# Side-chain replacements in a minibinder against a DoxX family membrane protein

The target is a DoxX family membrane protein from Actinomycetes.

Target sequence: MIHPVKAAARLMLGSLFVMGGLNQLKDQTYTGGLLDEARQRYGLPEVAAPADLVRLNGAAMLTCGASLALGIAPRTSALALAALLQPTNVVGHAFWSMDDPRKAFVERNHFMSNVAISGGLLAVAAD

Starting minibinder: QRRRRLFRSPDDLFRAGAAFFLFILKFDNRLDNDGFGRDPEQTLQQFRRELISFAASIDDDFGADFHDLLA

A model of the two together, with the target as the first chain:
């Protein structure tokens, strides 16, 4: 029997990642730039072209987001999305590395919103 | 520092997405049988291992670098 409240939660979480995944598949420039900036900041090796990493992330987000929203393999989809969100959050919302306090404040809020979203995803994965 | 290309066409990306979806389905069946809550550390380690295996299926050198990054 389908629980309507749990189904609503999956739809709400999944829709975010469907939209985000589609955006990354359409345009790799913005996220690729953030990835290059993070690689330089942390001295990390370039394991693949930034555009390909963004495409891979976008495809995974779209796939898992749609699967979660539809209730197909929802526990694993939620786990995968939580895993994908952690590097995305660190790369995109590195408030600890920003010199402008106004920007750092805004990005801290974005970062913490993603922490909360991760909590929802983990609750679905552990159900 | 050479940039490795993983996807030379939209077809390459589409195949990777389909393979990833199949991984999601197979792993979710395991969760239904063994339960996430029974041994969460083992479940997360198995998930990590399967992700590394998927990365290697795209490109062997990418998979090796991905493994080192997660180590």
């Amino acid at each position: 029997m389908i629980h309507p409240v749990k189904a609503a939660a999956r739809l709400m979480l999944g829709s975010l990642f469907v939209m985000g995944g589609l955006n990354q598949l359409k345009d790799q420039t913005y996220t690729g730039g953030l990835l290059d900036e993070a690689r330089q900041r942390y001295g990390l090796p370039e394991v693949a072209a930034p555009a390909d990493l963004v495409r891979l992330n976008g495809a995974a987000m779209l796939t898992c987001g749609a699967s979660l929203a539809l209730g197909i393999a929802p526990r694993t989809s939620a786990l995968a999305l939580a895993a994908l969100l952690q590097p995305t959050n660190v790369v995109g919302h590195a408030f600890w590395s920003m010199d402008d306090p106004r920007k750092a404040f805004v990005e801290r809020n974005h970062f913490m919103s993603n922490v909360a979203i991760s909590g929802g995803l983990l609750a679905v994965a552990a159900d | 520092q050479r940039r490795r290309r993983l996807f030379r066409s939209p077809d390459d990306l589409f195949r990777a997405g389909a393979a990833f979806f199949l991984f999601i389905l197979k792993f979710d069946n395991r969760l239904d049988n063994d339960g996430f809550g029974r041994d969460p550390e083992q479940t997360l380690q198995q998930f990590r291992r399967e992700l590394i295996s998927f990365a290697a299926s795209i490109d062997d050198d990418f998979g090796a670098d991905f493994h080192d990054l997660l180590a």

Every structure and outcome here is a computed view of the interface, with nothing measured at the bench.

## 1. D28S

The first mutant, D28S, has a negative predicted effect. In helix 1 of the binder, D28 lies against target A73 and T76 and hydrogen bonds to both the side chain and backbone of T76. With serine, the binder cannot be placed reliably. The shorter, neutral side chain probably cannot sustain that network, and the starting design remains the current lead.

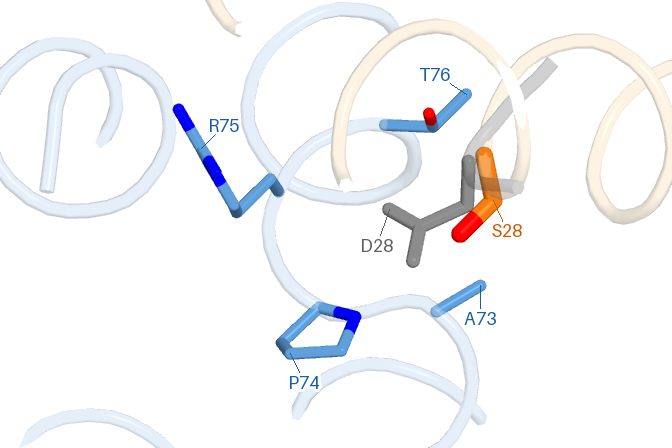
D28S beside target A73, P74, R75 and T76, with the old side chain gray, the new one orange and target residues blue. Here and below, any dashes link polar atoms that lie close in one sampled model; the text follows the consensus of the predictions, so the two can differ.

## 2. F27Y

For F27Y, the predicted effect is strongly negative. The original ring in helix 1 rests on target T76, and adding a hydroxyl leaves the binding mode uncertain. That polar group may be crowded or lack a hydrogen bond partner.

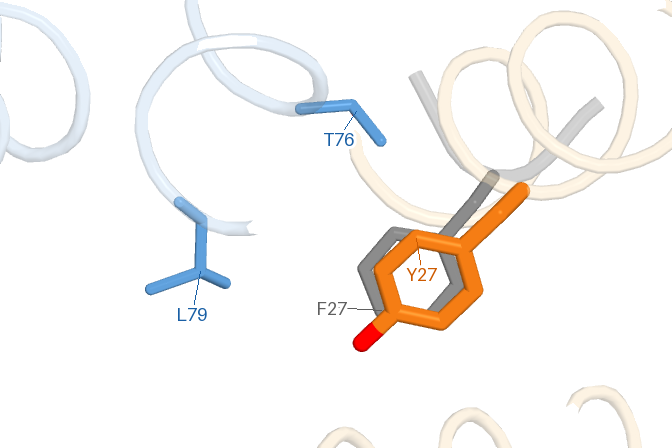
F27Y with target T76 and L79.

## 3. F47L

F47L comes out negative in the prediction. Binder F47 reaches from helix 2 to target L79 and A80, whereas the mutant has no dependable docking. Leucine is also hydrophobic, so the ring's size or flat shape seems to matter.

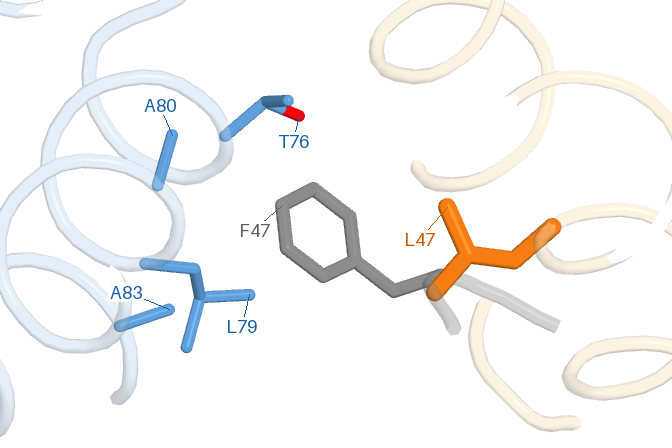
F47L near target T76, L79, A80 and A83.

## 4. R2P

The predicted effect of R2P is positive, and this mutant becomes the current lead. Binder R2, in the N-terminal loop, only grazes target E46, and proline makes no lasting contact. The contacts do not explain the gain, though proline may usefully stiffen the loop.

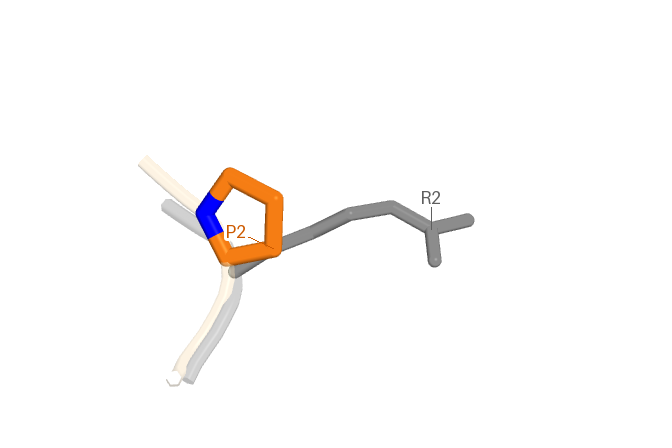
R2P, with no target residue close enough to draw.

## 5. F54A

With F54A, the prediction turns sharply negative. Binder F54 in helix 2 only brushes target L56, yet the alanine mutant has no well-defined position on the target. So light a contact hardly accounts for this, and the ring may also support the binder's own fold.

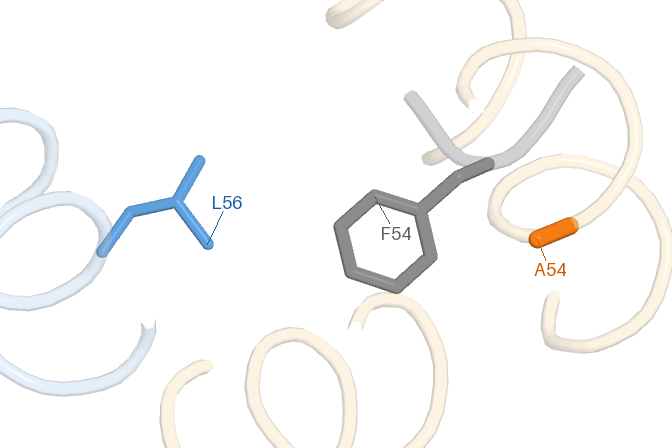
F54A laid onto the earlier design's pose, beside target L56.

## 6. I24F

I24F carries a large negative predicted effect. The isoleucine in helix 1 sits against target C64 and T76, and with phenylalanine no trustworthy complex emerges. Both residues are nonpolar, which suggests that the ring is too bulky for this site.

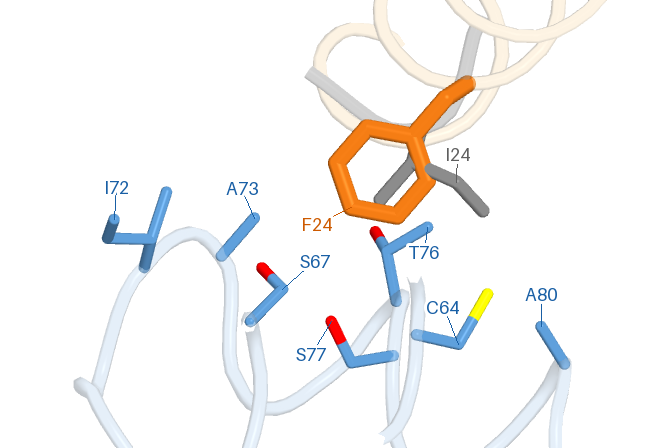
I24F among target residues including C64, S67, I72 and T76.

## 7. F36H

The modelled effect of F36H is negative. Binder F36, in the loop after helix 1, leans on target A126, while histidine finds no stable partner. A salt bridge appears between binder D28 and target R75, but apparently does not make up for the lost hydrophobic contact.

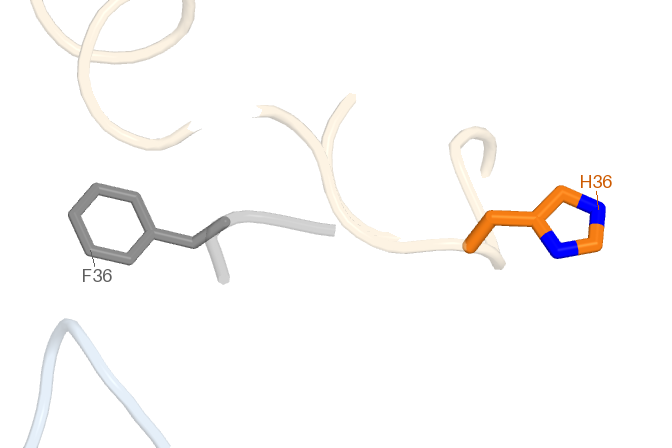
F36H, with the old binder laid onto the new pose and no target residue near enough to draw.

## 8. R5E

R5E is strongly negative in the prediction. Binder R5, in the N-terminal loop, forms a salt bridge with target D52 while lying near the like charge of target R55. Glutamate might seem to suit that arginine, but the mutant's placement becomes unreliable. Trading attraction to D52 for repulsion probably outweighs any relief.

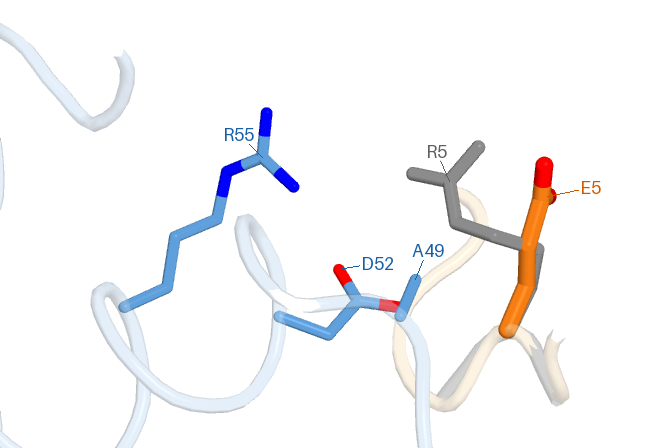
R5E with target A49, D52 and R55.

## 9. F62Y

A large negative effect is predicted for F62Y. From helix 3, binder F62 nestles among target V47, A48, L53 and L56, and the tyrosine version does not dock convincingly. These nonpolar side chains offer a hydroxyl no partner, so burying it is likely costly.

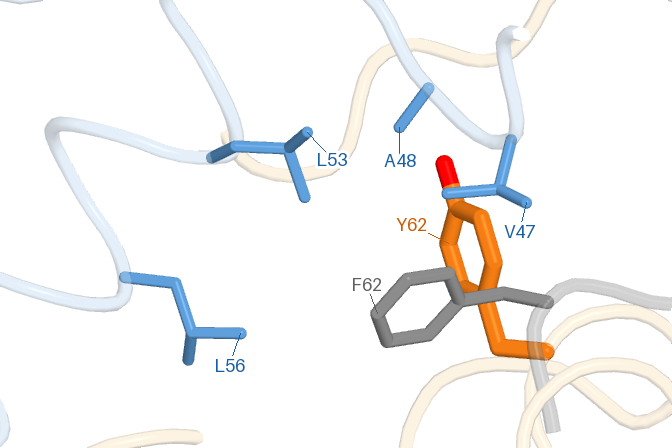
F62Y against target V47, A48, L53 and L56.

## 10. N33R

N33R has a positive predicted effect and joins R2P in the current lead. Neither asparagine nor arginine at this helix 1 position touches the target consistently, so the contacts leave the gain unexplained. Arginine's greater preference for helices is one possible reason.

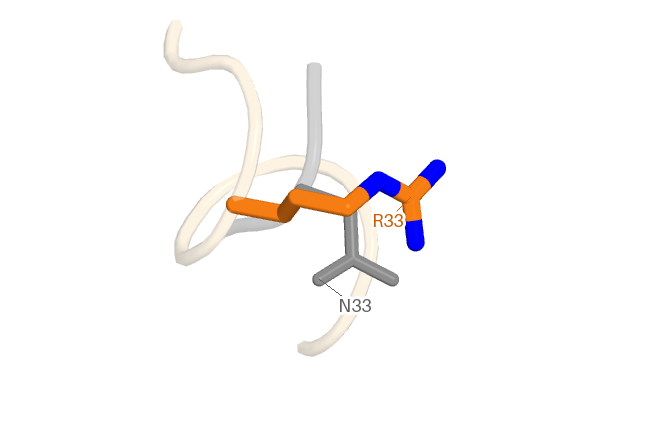
N33R, with no target residue within drawing range.

## 11. R3P

For R3P the predicted effect is positive, so the current lead now carries R2P, R3P and N33R. Binder R3 forms salt bridges with target D36 and E46 and lies along E46, A49 and P50. Proline keeps only the packing against E46 and A49. A more rigid loop may be worth more than salt bridges for which water competes.

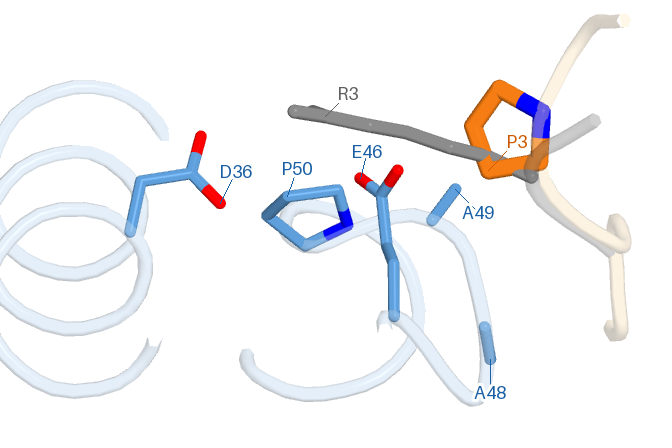
R3P near target D36, E46, A48, A49 and P50.

## 12. S9K

The prediction for S9K is strongly negative. Neither side chain at this loop position holds a target contact, and binder L13 even gains one with target A59, so the interface offers no explanation. Serine often caps the start of a helix, and lysine may fail to do that for helix 1.

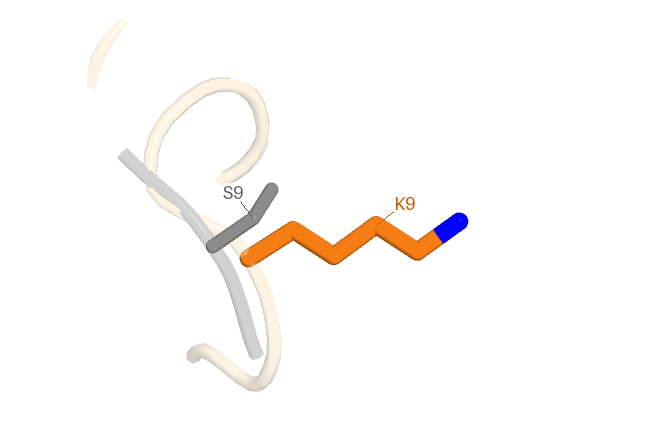
S9K, with no target residue near enough to show.

## 13. G17I

G17I is essentially neutral in the prediction and is not carried forward. Glycine in helix 1 makes no persistent contact, whereas isoleucine reaches target A59 and T63. Meanwhile binder F21 loses its contact with target I72, so gain and loss may cancel.

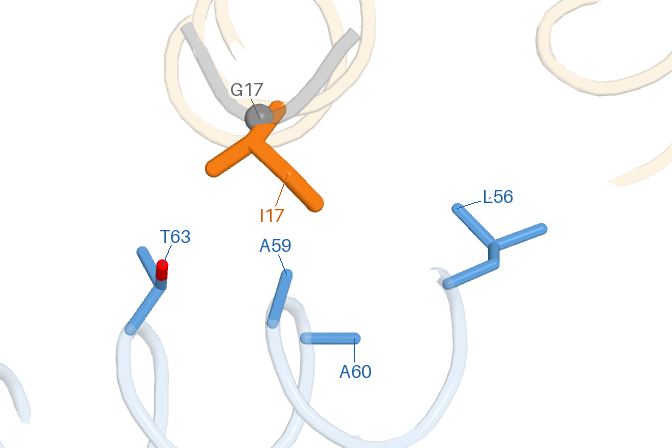
G17I facing target L56, A59, A60 and T63.

## 14. F20Y

F20Y brings a large negative predicted effect. Binder F20 in helix 1 covers target A60 and C64, and with tyrosine the arrangement of the complex is in doubt. As at binder positions 27 and 62, the site seems to tolerate an added hydroxyl poorly.

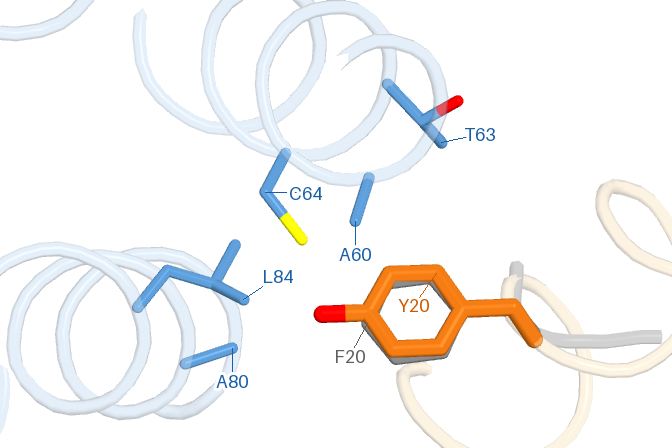
F20Y with target A60, T63, C64, A80 and L84.

## 15. F7I

The computed effect of F7I is negative. Isoleucine in this loop keeps the backbone hydrogen bond to target D52 and the packing against D52 and L56, and adds contact with target R55. However, binder F54 and F62 both lose touch with target L56. The F7 ring may help organize the aromatic cluster around that leucine.

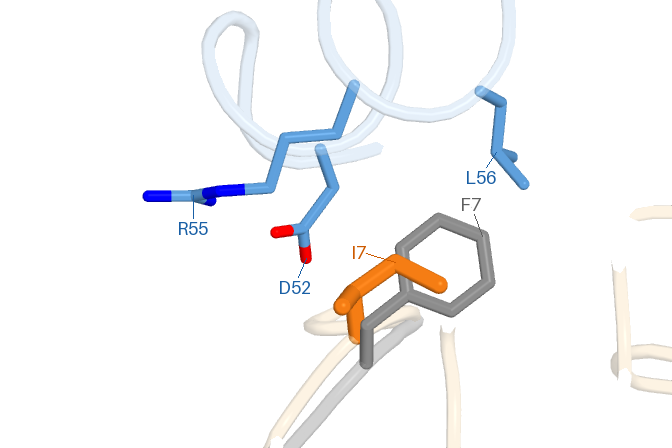
F7I beside target D52, R55 and L56.

## 16. D32R

With D32R, the predicted effect is heavily negative. Binder D32 in helix 1 forms a salt bridge with target R75, and the mutant finds no credible binding position. The likely cause is that an attractive pair gives way to neighbouring positive charges.

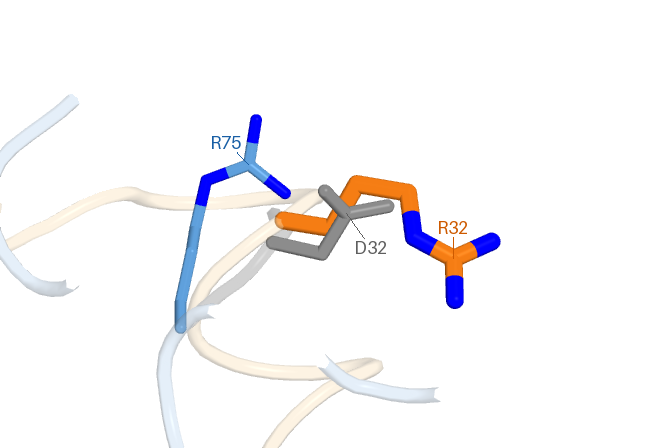
D32R opposite target R75.

## 17. F20I

F20I proves strongly negative in the prediction. Where binder F20 meets target A60 and C64, isoleucine meets A59, A60 and T63, giving up C64. Since tyrosine also fares badly, the position seems to need both the reach of a ring and a nonpolar tip.

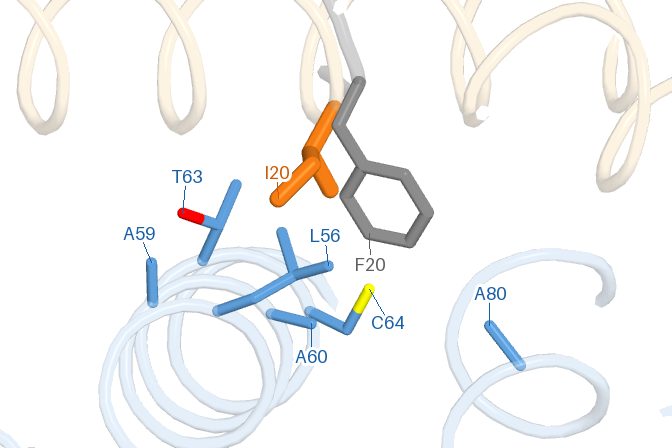
F20I among target residues including A59, A60, T63 and C64.

## 18. I24W

The predicted effect of I24W is large and negative. The fit of binder I24 against target C64 and T76 gives way to an uncertain complex. Together with I24F, this points to a space too tight for aromatic side chains.

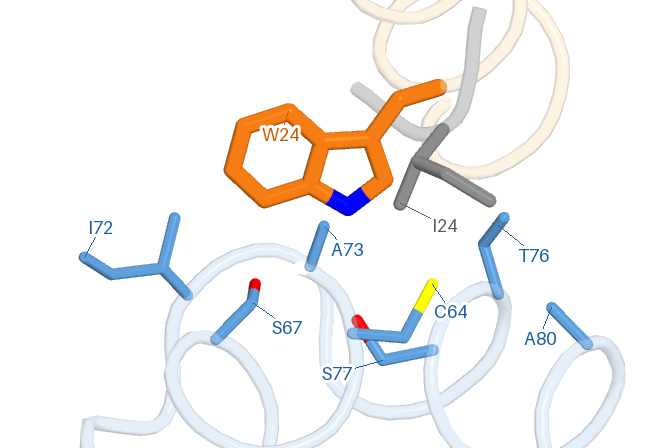
I24W among target residues including C64, S67, I72 and T76.

## 19. F54A

Repeated on the current lead, F54A again has a strongly negative predicted effect. Binder F54 now sits more fully against target L56, and alanine once more leaves the docking unresolved. The penalty appears whether that contact is light or firm, consistent with a structural role for the ring.

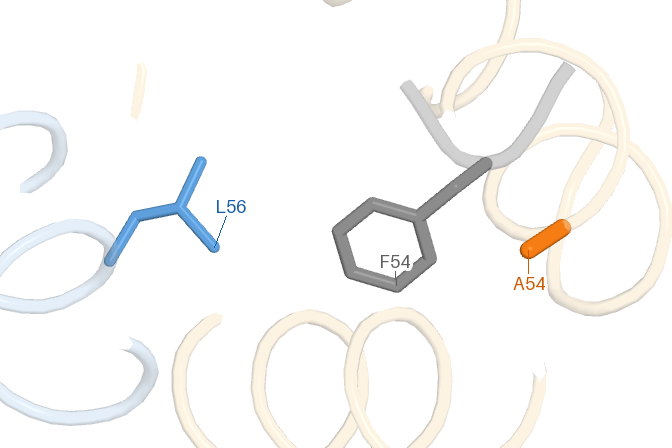
F54A superposed on the earlier design's pose, with target L56.

## What the target wants from a binder

The best design overall combines R2P, R3P and N33R. It fares far better than the start in the predictions, and its interface is modelled with confidence.

Final sequence: QPPRRLFRSPDDLFRAGAAFFLFILKFDNRLDRDGFGRDPEQTLQQFRRELISFAASIDDDFGADFHDLLA

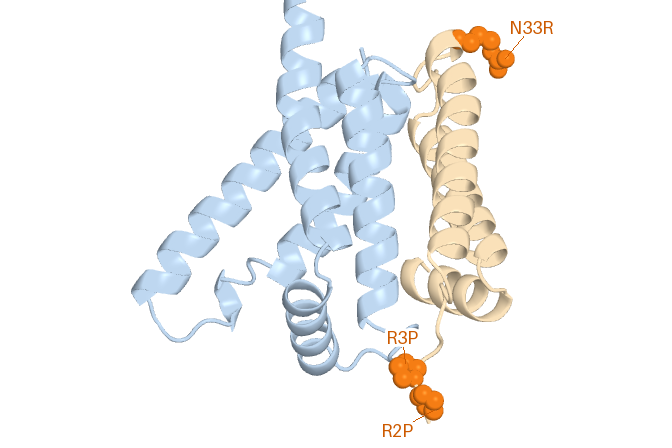
The whole final complex, with the target pale blue, the binder pale orange and the side chains that differ from the start as orange spheres.

The predictions favor a hydrophobic face rich in phenylalanine. Binder F7, F54 and F62 gather around target L56, with F62 also covering V47, A48 and L53. Binder F20 lies on target A60 and C64, F27 on target T76, F47 on target L79 and A80, and F36 on target L79, A125 and A126. At binder position 24, against target C64 and T76, the more compact isoleucine is preferred.

They also favor matched polar groups: binder R5 opposite target D52, binder D32 opposite target R75, and binder D28 hydrogen bonding to target T76 and the backbone of R75. The N-terminal loop adds hydrogen bonds from binder R4, L6 and F7 to target V47, A49 or D52, although positions 4 and 6 are untested.

The changes to avoid, by these predictions, are tyrosine at binder positions 20, 27 and 62, smaller or more polar substitutes for the interface phenylalanines, aromatics at 24, serine at 28, charge reversal at 5 or 32, and lysine at 9. The predicted gains come from the periphery, with proline at 2 and 3 and arginine at 33, perhaps because they steady the binder while leaving its central contacts intact.